The target is Glutaredoxin 1.

Target sequence: MMIEIYGKTQCPFCDKAKQLCEREGLDFVYKQLDTDFTREDLFEQFPGARTFPQIKFDGENIGGYTELVAKLES

Starting antibody Fv, numbered sequentially along each chain: VH: QVQLVQSGAEVKKPGASVKVSCKAFGYTFDNFTMHWVRQAPGQGLEWVGWIRFDNDGTNYAQKFQGRVTMTRDTSISTAYMELSRLRSDDTAVYYCARHKIYRIKNRIWGQGTMVTVSS VL: DIQMTQSPSSVSASVGDRVTIACRASESIPILLNWYQQRPGKAPQLLIYAASKLHSGVPSRFSGSGSGTDFTLTINSLQPEDFATYYCQQYELYPFTFGGGTKLEIK

Co-folded model of the target and the binder:
């Protein structure tokens, strides 16, 4: 199981997503805008995305922080 | 079924330290955090901090920073909380709690350990 | 720190009554809120997690609702065993703060 968090600087929900994965002991990678991907890459991987973070759960786009919470609590 | 069993009651003098243990029974190891919460007599619940059981990463509430140390011994499935430089307002029941939301949805509490600090 | 304000601090009610307890967060916590029941001399026990989900074994007369900052715990058809103190707790951001508690007294 792998979680990929696509985030940016000055992003409280990106920080919350990282903290959630950390305290749950989940395997995740954090990808930083303009270091690990471009905005063009983001729009290609997450069509219609307008907010950060964007999250893949086992390769599946699930949305942002709220959706990660819902997924883990389901 | 997971159960958390804590060490027995302690009576301490001001300035001393106390170390409370919390042993987990009946669960498969998974990555999780062990939380510590205290309750002064007749008062509400106060979060102290947590320790990750897969490593020894910790997070303490600011008011306890510098006085609390949380450790664990994975070989005996036991977490510890040590509070130093005790004072009378540290008198409380200290609970351990496992808080896991993914897969095994645990909010399991130990029975509590009364720590009394008096001169 | 996220402050949790719980009301009322105490309530008296009769068996069969409907009781509602409110919990308000000082900032948004979308749904990461627990409700606990604590009987005298006992550890707290989980009733509701994720604001609205019943913990295993909890009677269906308990329900939780709300999101963001305003949350409620409702007990329908109050029973004698529901005499206890109830706490909300947010688990969005450290420290995982609790509400001040609501003591439920059965008439």
């Amino acid at each position: 199981m792998m979680i990929e968090i696509y985030g940016k600087t000055q992003c409280p929900f990106c920080d919350k997503a990282k903290q959630l994965c950390e305290r749950e002991g989940l395997d995740f990678v954090y990808k930083q805008l303009d270091t690990d991907f471009t905005r063009e890459d983001l729009f290609e991987q997450f069509p219609g995305a307008r907010t950060f973070p964007q999250i893949k759960f086992d390769g599946e786009n699930i949305g942002g922080y709220t959706e990660l919470v819902a997924k883990l609590e389901s | 079924q997971v159960q958390l069993v804590q060490s027995g009651a302690e009576v301490k003098k001001p300035g001393a330290s106390v170390k409370v243990s919390c042993k987990a029974f009946g669960y498969t190891f998974d990555n999780f955090t062990m939380h510590w919460v205290r309750q002064a007599p007749g008062q509400g619940l106060e979060w102290v901090g947590w320790i990750r059981f897969d490593n020894d990463g910790t997070n303490y509430a600011q008011k306890f920073q510098g006085r609390v140390t949380m450790t664990r011994d994975t070989s005996i499935s036991t977490a510890y909380m040590e509070l130093s430089r005790l004072r009378s307002d540290d008198t409380a029941v200290y609970y351990c709690a496992r808080h896991k939301i993914y897969r095994i949805k645990n909010r399991i509490w130990g029975q509590g350990t009364m720590v009394t600090v008096s001169s | 720190d996220i402050q949790m304000t719980q009301s009322p601090s105490s309530v008296s009610a009769s068996v069969g009554d409907r009781v509602t307890i409110a919990c308000r967060a000082s900032e948004s916590i979308p749904i990461l809120l627990n409700w606990y029941q604590q009987r005298p001399g006992k550890a707290p026990q989980l009733l509701i997690y994720a604001a609205s989900k019943l913990h295993s074994g909890v009677p269906s007369r308990f329900s939780g609702s709300g999101s963001g900052t305003d949350f409620t715990l409702t007990i329908n058809s109050l029973q004698p065993e529901d005499f206890a103190t109830y706490y909300c707790q947010q688990y969005e951001l450290y420290p995982f703060t609790f509400g001040g508690g609501t003591k439920l007294e059965i008439k």

All structures and binding effects described here come from computation, not experiment.

## Mutant 1

VH Y102->R + VL P30->V makes the modelled interaction much stronger. In CDR-H3, tyrosine lies against target L26, F57 and L72 and hydrogen-bonds through its backbone to E24; arginine keeps only L72 and adds M1. In CDR-L1, proline has no lasting contact, whereas valine meets target Y65 and V69. This added hydrophobic packing plausibly helps, but neither swap can be credited alone. The mutant becomes the working design.

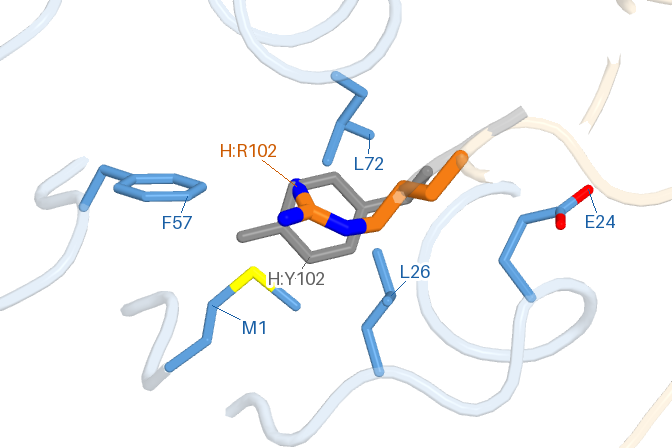
VH Y102->R, with the old side chain gray, the new one orange, and target M1, E24, L26, F57 and L72 blue. Throughout, dashed lines are the polar contacts of just the one model drawn; the text follows the consensus of the predictions, so the two can differ.

## Mutant 2

With VL A50->V, the antibody is far less likely to bind, by the model. The CDR-L2 alanine sits against target E73, and with valine the model finds no reliable placement for the antibody. A branched side chain may be too bulky this close to the target helix. Alanine stays.

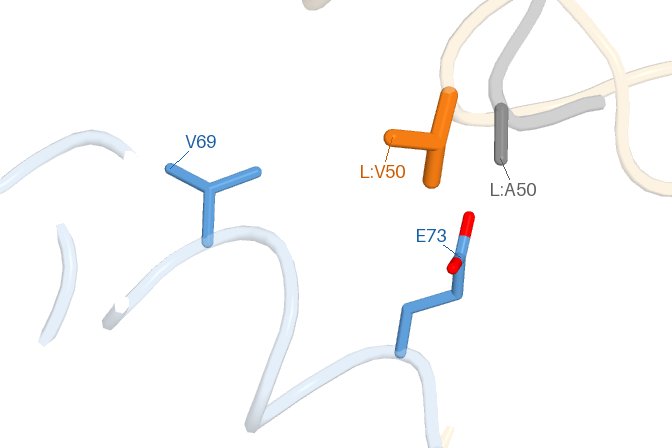
VL A50->V beside target V69 and E73.

## Mutant 3

VH R52->D + VL E92->W greatly weakens the modelled interaction. In the working design, VH R52 hydrogen-bonds to the backbone of target E22, while VL E92 forms a salt bridge with target K16 and hydrogen bonds with Y65 and R23. The mutant has no dependable pose. Aspartate cannot donate arginine's hydrogen bond, and tryptophan cannot form a salt bridge, so either could be responsible. Both are dropped.

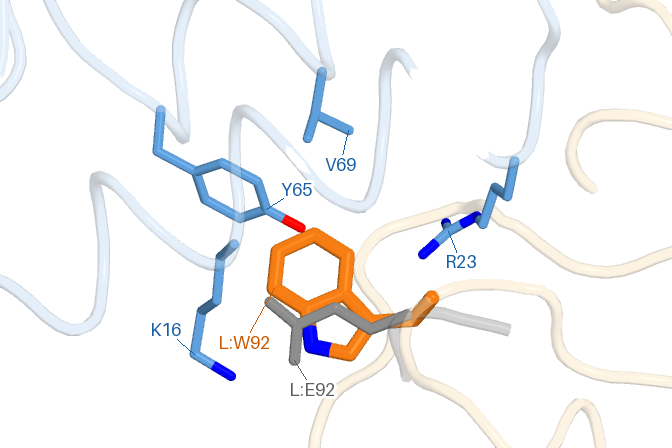
VL E92->W among target K16, R23, Y65 and V69.

## Mutant 4

VH T33->H is more likely to bind, by the model. Threonine and histidine at this CDR-H1 position both merely graze target R23, so the contacts do not explain the gain. Histidine joins the working design.

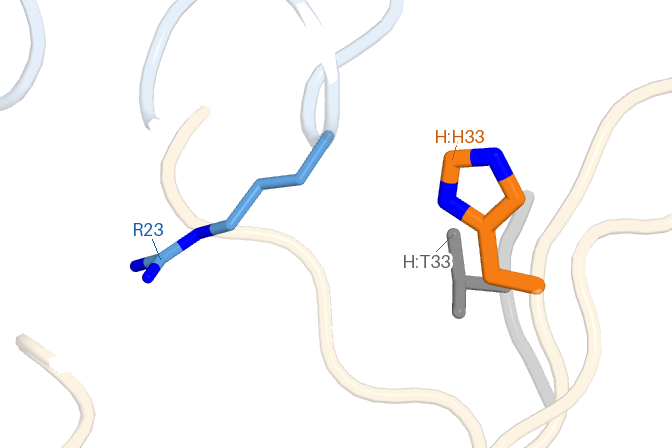
VH T33->H next to target R23.

## Mutant 5

The modelled interaction gets much weaker with VH R102->V + VL I31->L. Arginine reaches target M1, L26 and L72; the shorter valine instead rests against E24 and hydrogen-bonds to it through its backbone. In CDR-L1, leucine only brushes target V69, where isoleucine fits closely. Both swaps give up hydrophobic contact, a likely cost that cannot be divided between them, and neither is kept.

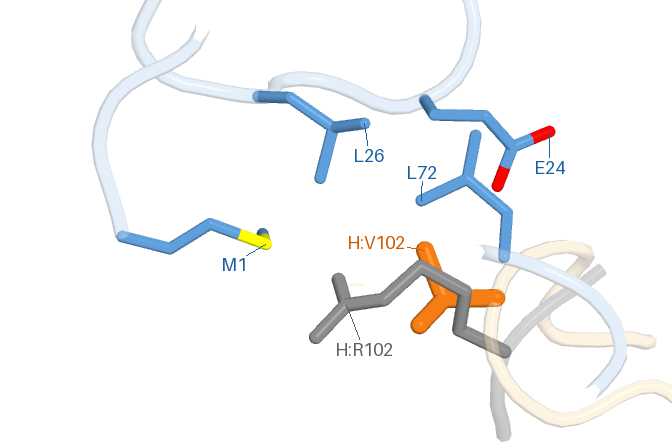
VH R102->V with target M1, E24, L26 and L72.

## Mutant 6

VH I101->R weakens the modelled interaction. The CDR-H3 isoleucine lies against target E24 and E73, with its backbone hydrogen-bonded to E24. Arginine bonds to the backbone of target G25 instead, and VL F96 loses target R23. New hydrogen bonds from VH R52 and VL K53 to the target backbone apparently do not make up for the lost packing. Isoleucine is retained.

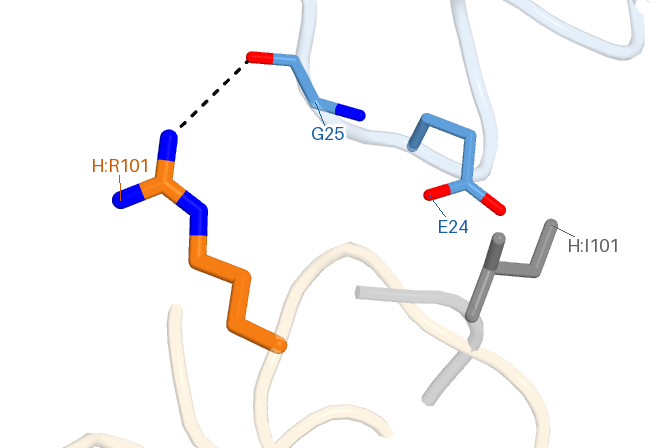
VH I101->R near target E24 and G25, with the earlier binder overlaid on the new pose.

## Mutant 7

By the model, VH R107->I + VL Y94->E is much less likely to bind. The light touch of VH R107 on target E73 disappears with isoleucine. In CDR-L3, tyrosine rests against target R23, which glutamate hardly reaches. Losing either the positive charge near E73 or the aromatic packing could matter, and this mutant cannot distinguish them. The working design is unchanged.

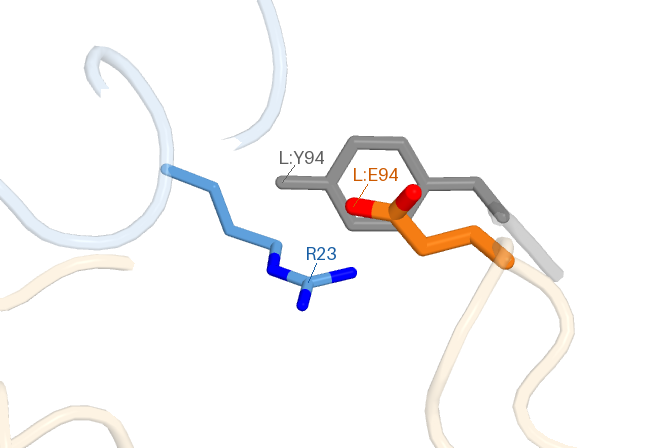
VL Y94->E beside target R23.

## Mutant 8

VL E92->D gives a weaker modelled interaction. Aspartate preserves glutamate's contacts with target K16, R23 and Y65, including the salt bridge. Elsewhere some contacts form, but VH R52 loses its bond to target E22 and VL V30 leaves target T66. The shorter side chain may hold its partners only by shifting the rest of the interface. Glutamate stays.

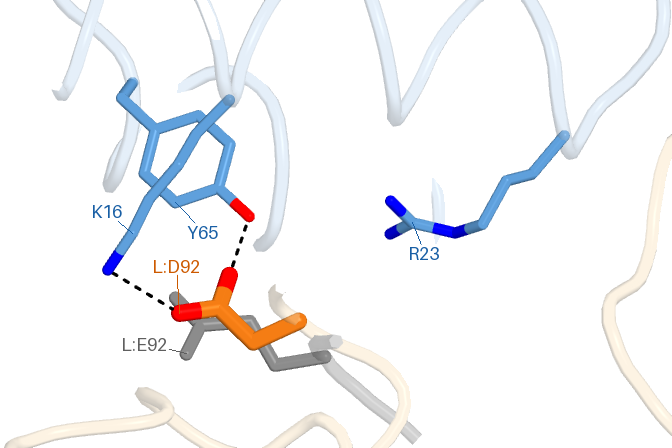
VL E92->D with target K16, R23 and Y65.

## Mutant 9

With VL Y94->D, the modelled interaction gets stronger. Aspartate gives up most of tyrosine's contact with target R23, but VH H33 now settles against that arginine. VL E27 also gains a salt bridge to target K16, while VL L32 leaves target E73. A small acidic residue may suit this positively charged stretch of helix and let its neighbours approach. The swap is carried forward.

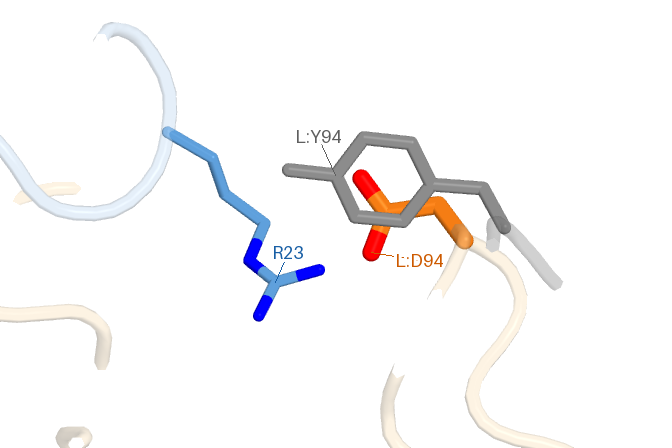
VL Y94->D beside target R23.

## Mutant 10

VH R102->P leaves the antibody far less likely to bind, by the model. Arginine lies along target M1 and L72, whereas proline holds no stable contact, and nearby VH K100 loses its hydrogen bond to the backbone of target E24. Proline probably both shortens the reach of CDR-H3 and constrains its shape. Arginine remains.

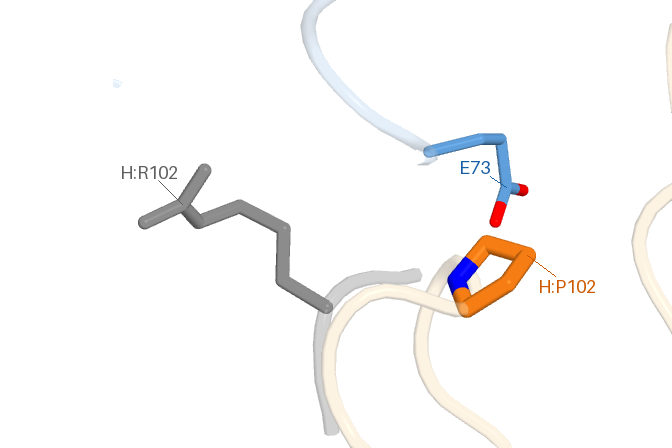
VH R102->P and target E73, with the earlier binder overlaid on the new pose.

## Mutant 11

VH R107->Y + VL F96->W sharply weakens the modelled interaction. In the current working design, VH R107 forms a salt bridge with target E73, which neutral tyrosine only skims. Tryptophan loses phenylalanine's packing against target R23, and the backbone bond from VL Y91 to R23 also goes. Lost charge pairing and an oversized ring are both plausible causes. Neither swap is adopted.

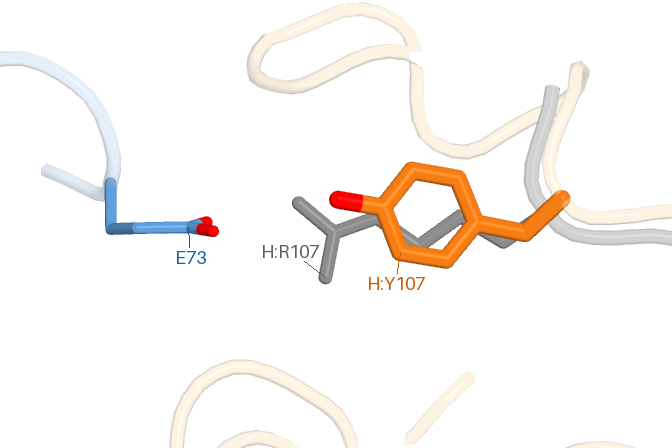
VH R107->Y next to target E73.

## Mutant 12

VH I101->R, now tested with VL D94 in place, makes the modelled interaction much weaker. Arginine again turns to target G25, abandoning isoleucine's contacts with E24, L72 and E73. Its neighbours let go too: VH K100 loses its bond to target E24, and VH R102 loses target M1. A loss in both backgrounds suggests that this site prefers a compact hydrophobic residue. Isoleucine stays.

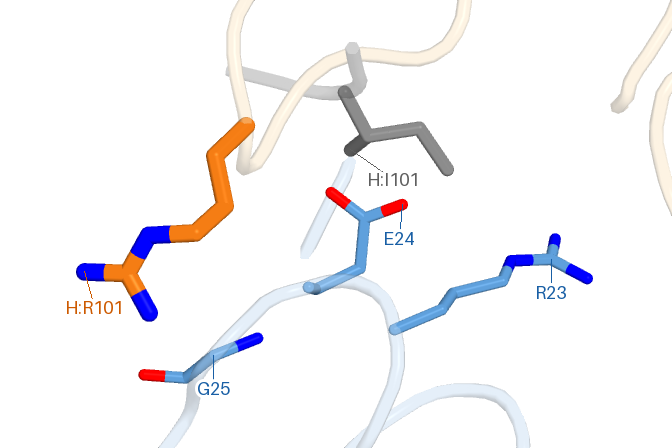
VH I101->R near target R23, E24 and G25, with the earlier binder overlaid on the new pose.

## Mutant 13

The model rates VH R52->W + VH R107->N less likely to bind. Tryptophan replaces the hydrogen bond to the backbone of target E22 with packing against E22 and R23. Asparagine loses the salt bridge to target E73. VH K100 and VH I101 also lose their bonds to target E24, although VH H99 gains one. The new packing seems insufficient to offset these polar losses, and both swaps are discarded.

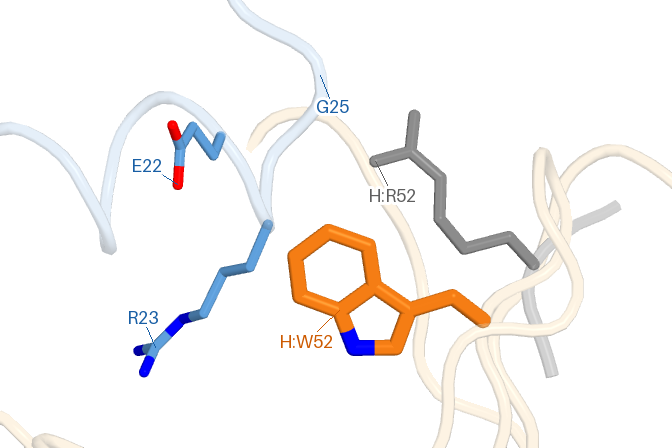
VH R52->W with target E22, R23 and G25.

## Mutant 14

VH N31->D + VL E92->D yields a far weaker modelled interaction. The CDR-H1 asparagine touches target G25 and hydrogen-bonds to its backbone; aspartate loses this contact, perhaps because it lacks the amide donor. VL D92 retains target K16 and Y65 but not the backbone bond to R23. Either swap may contribute, and the working design takes neither.

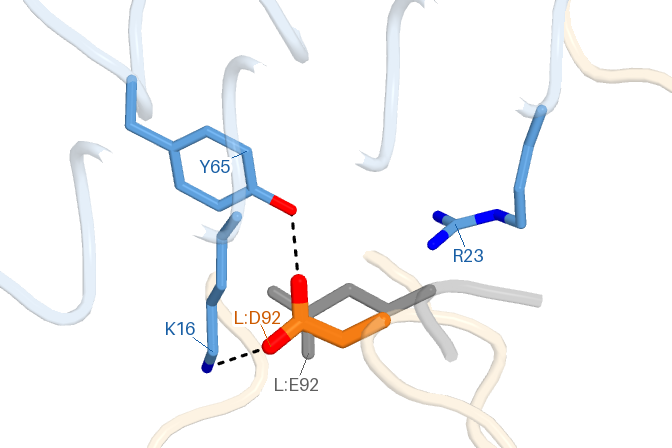
VL E92->D among target K16, R23 and Y65.

## Mutant 15

VL E92->D alone, now alongside VL D94, is much less likely to bind, by the model. Aspartate keeps the salt bridge to target K16 and the hydrogen bond to Y65, but no longer packs against Y65. VH R52 loses target E22, VL E27 loses its bridge to K16, and VL V30 leaves V69, despite added CDR-H3 contacts. Side-chain length again appears to matter, and this swap could account for much of the loss in mutant 14. Glutamate is kept.

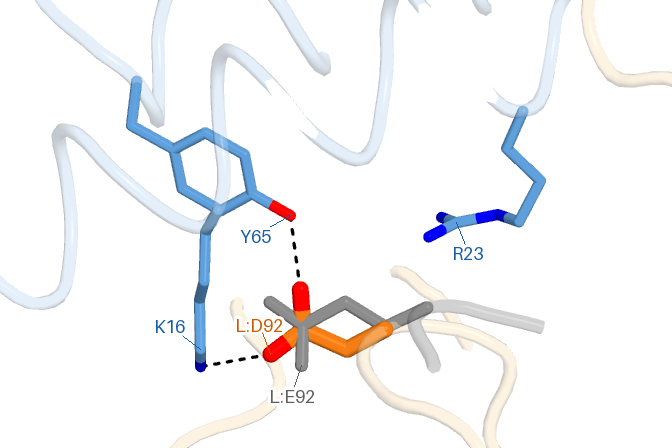
VL E92->D beside target K16, R23 and Y65.

## The final design

The best design is mutant 9, which carries VH T33->H + VH Y102->R + VL P30->V + VL Y94->D. By the model, it is far more likely to bind than the starting antibody, and its interface is predicted with confidence.

Final sequence: VH: QVQLVQSGAEVKKPGASVKVSCKAFGYTFDNFHMHWVRQAPGQGLEWVGWIRFDNDGTNYAQKFQGRVTMTRDTSISTAYMELSRLRSDDTAVYYCARHKIRRIKNRIWGQGTMVTVSS VL: DIQMTQSPSSVSASVGDRVTIACRASESIVILLNWYQQRPGKAPQLLIYAASKLHSGVPSRFSGSGSGTDFTLTINSLQPEDFATYYCQQYELDPFTFGGGTKLEIK

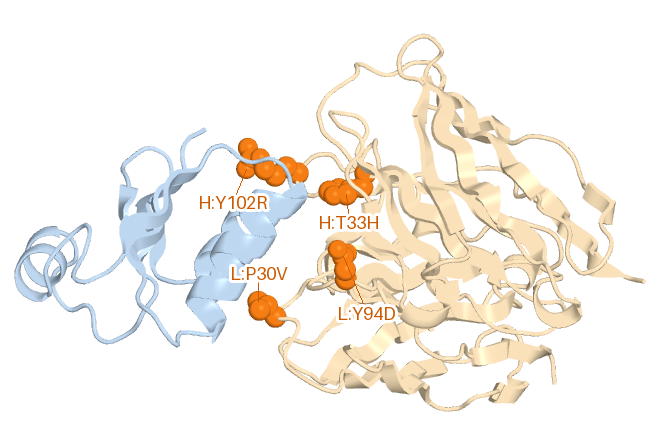
The final complex, with the target pale blue, the binder pale orange and side chains that differ from the start as orange spheres.

## What the target wants

Around target K16 and Y65, the predictions favor glutamate at VL 92, apparently for its reach as well as its charge, supported by VL E27. Around target R23, they favor histidine at VH 33 and aspartate at VL 94, each beneficial as a single swap, with VL F96 supplying aromatic packing. The target backbone from E22 to G25 takes hydrogen bonds from VH R52, VH K100 and VH N31, which suggests keeping donors there.

Along the target helix from Y65 to E73, the favored design uses modest hydrophobic side chains: VL V30, VL I31, VL L32, a small VL A50 and VH I101. Target E73 also pairs with the positive VH R107 and hydrogen-bonds to VL Y91, while the long VH R102 reaches target M1 and L72.

The predictions disfavor valine at VL 50, aspartate at VL 92, arginine at VH 101 and proline at VH 102. Every replacement of VH R52 or VH R107 also fares worse, though always in company with another swap. Even a conservative swap that keeps its own contacts can weaken the modelled interaction, so each is best judged across the whole interface.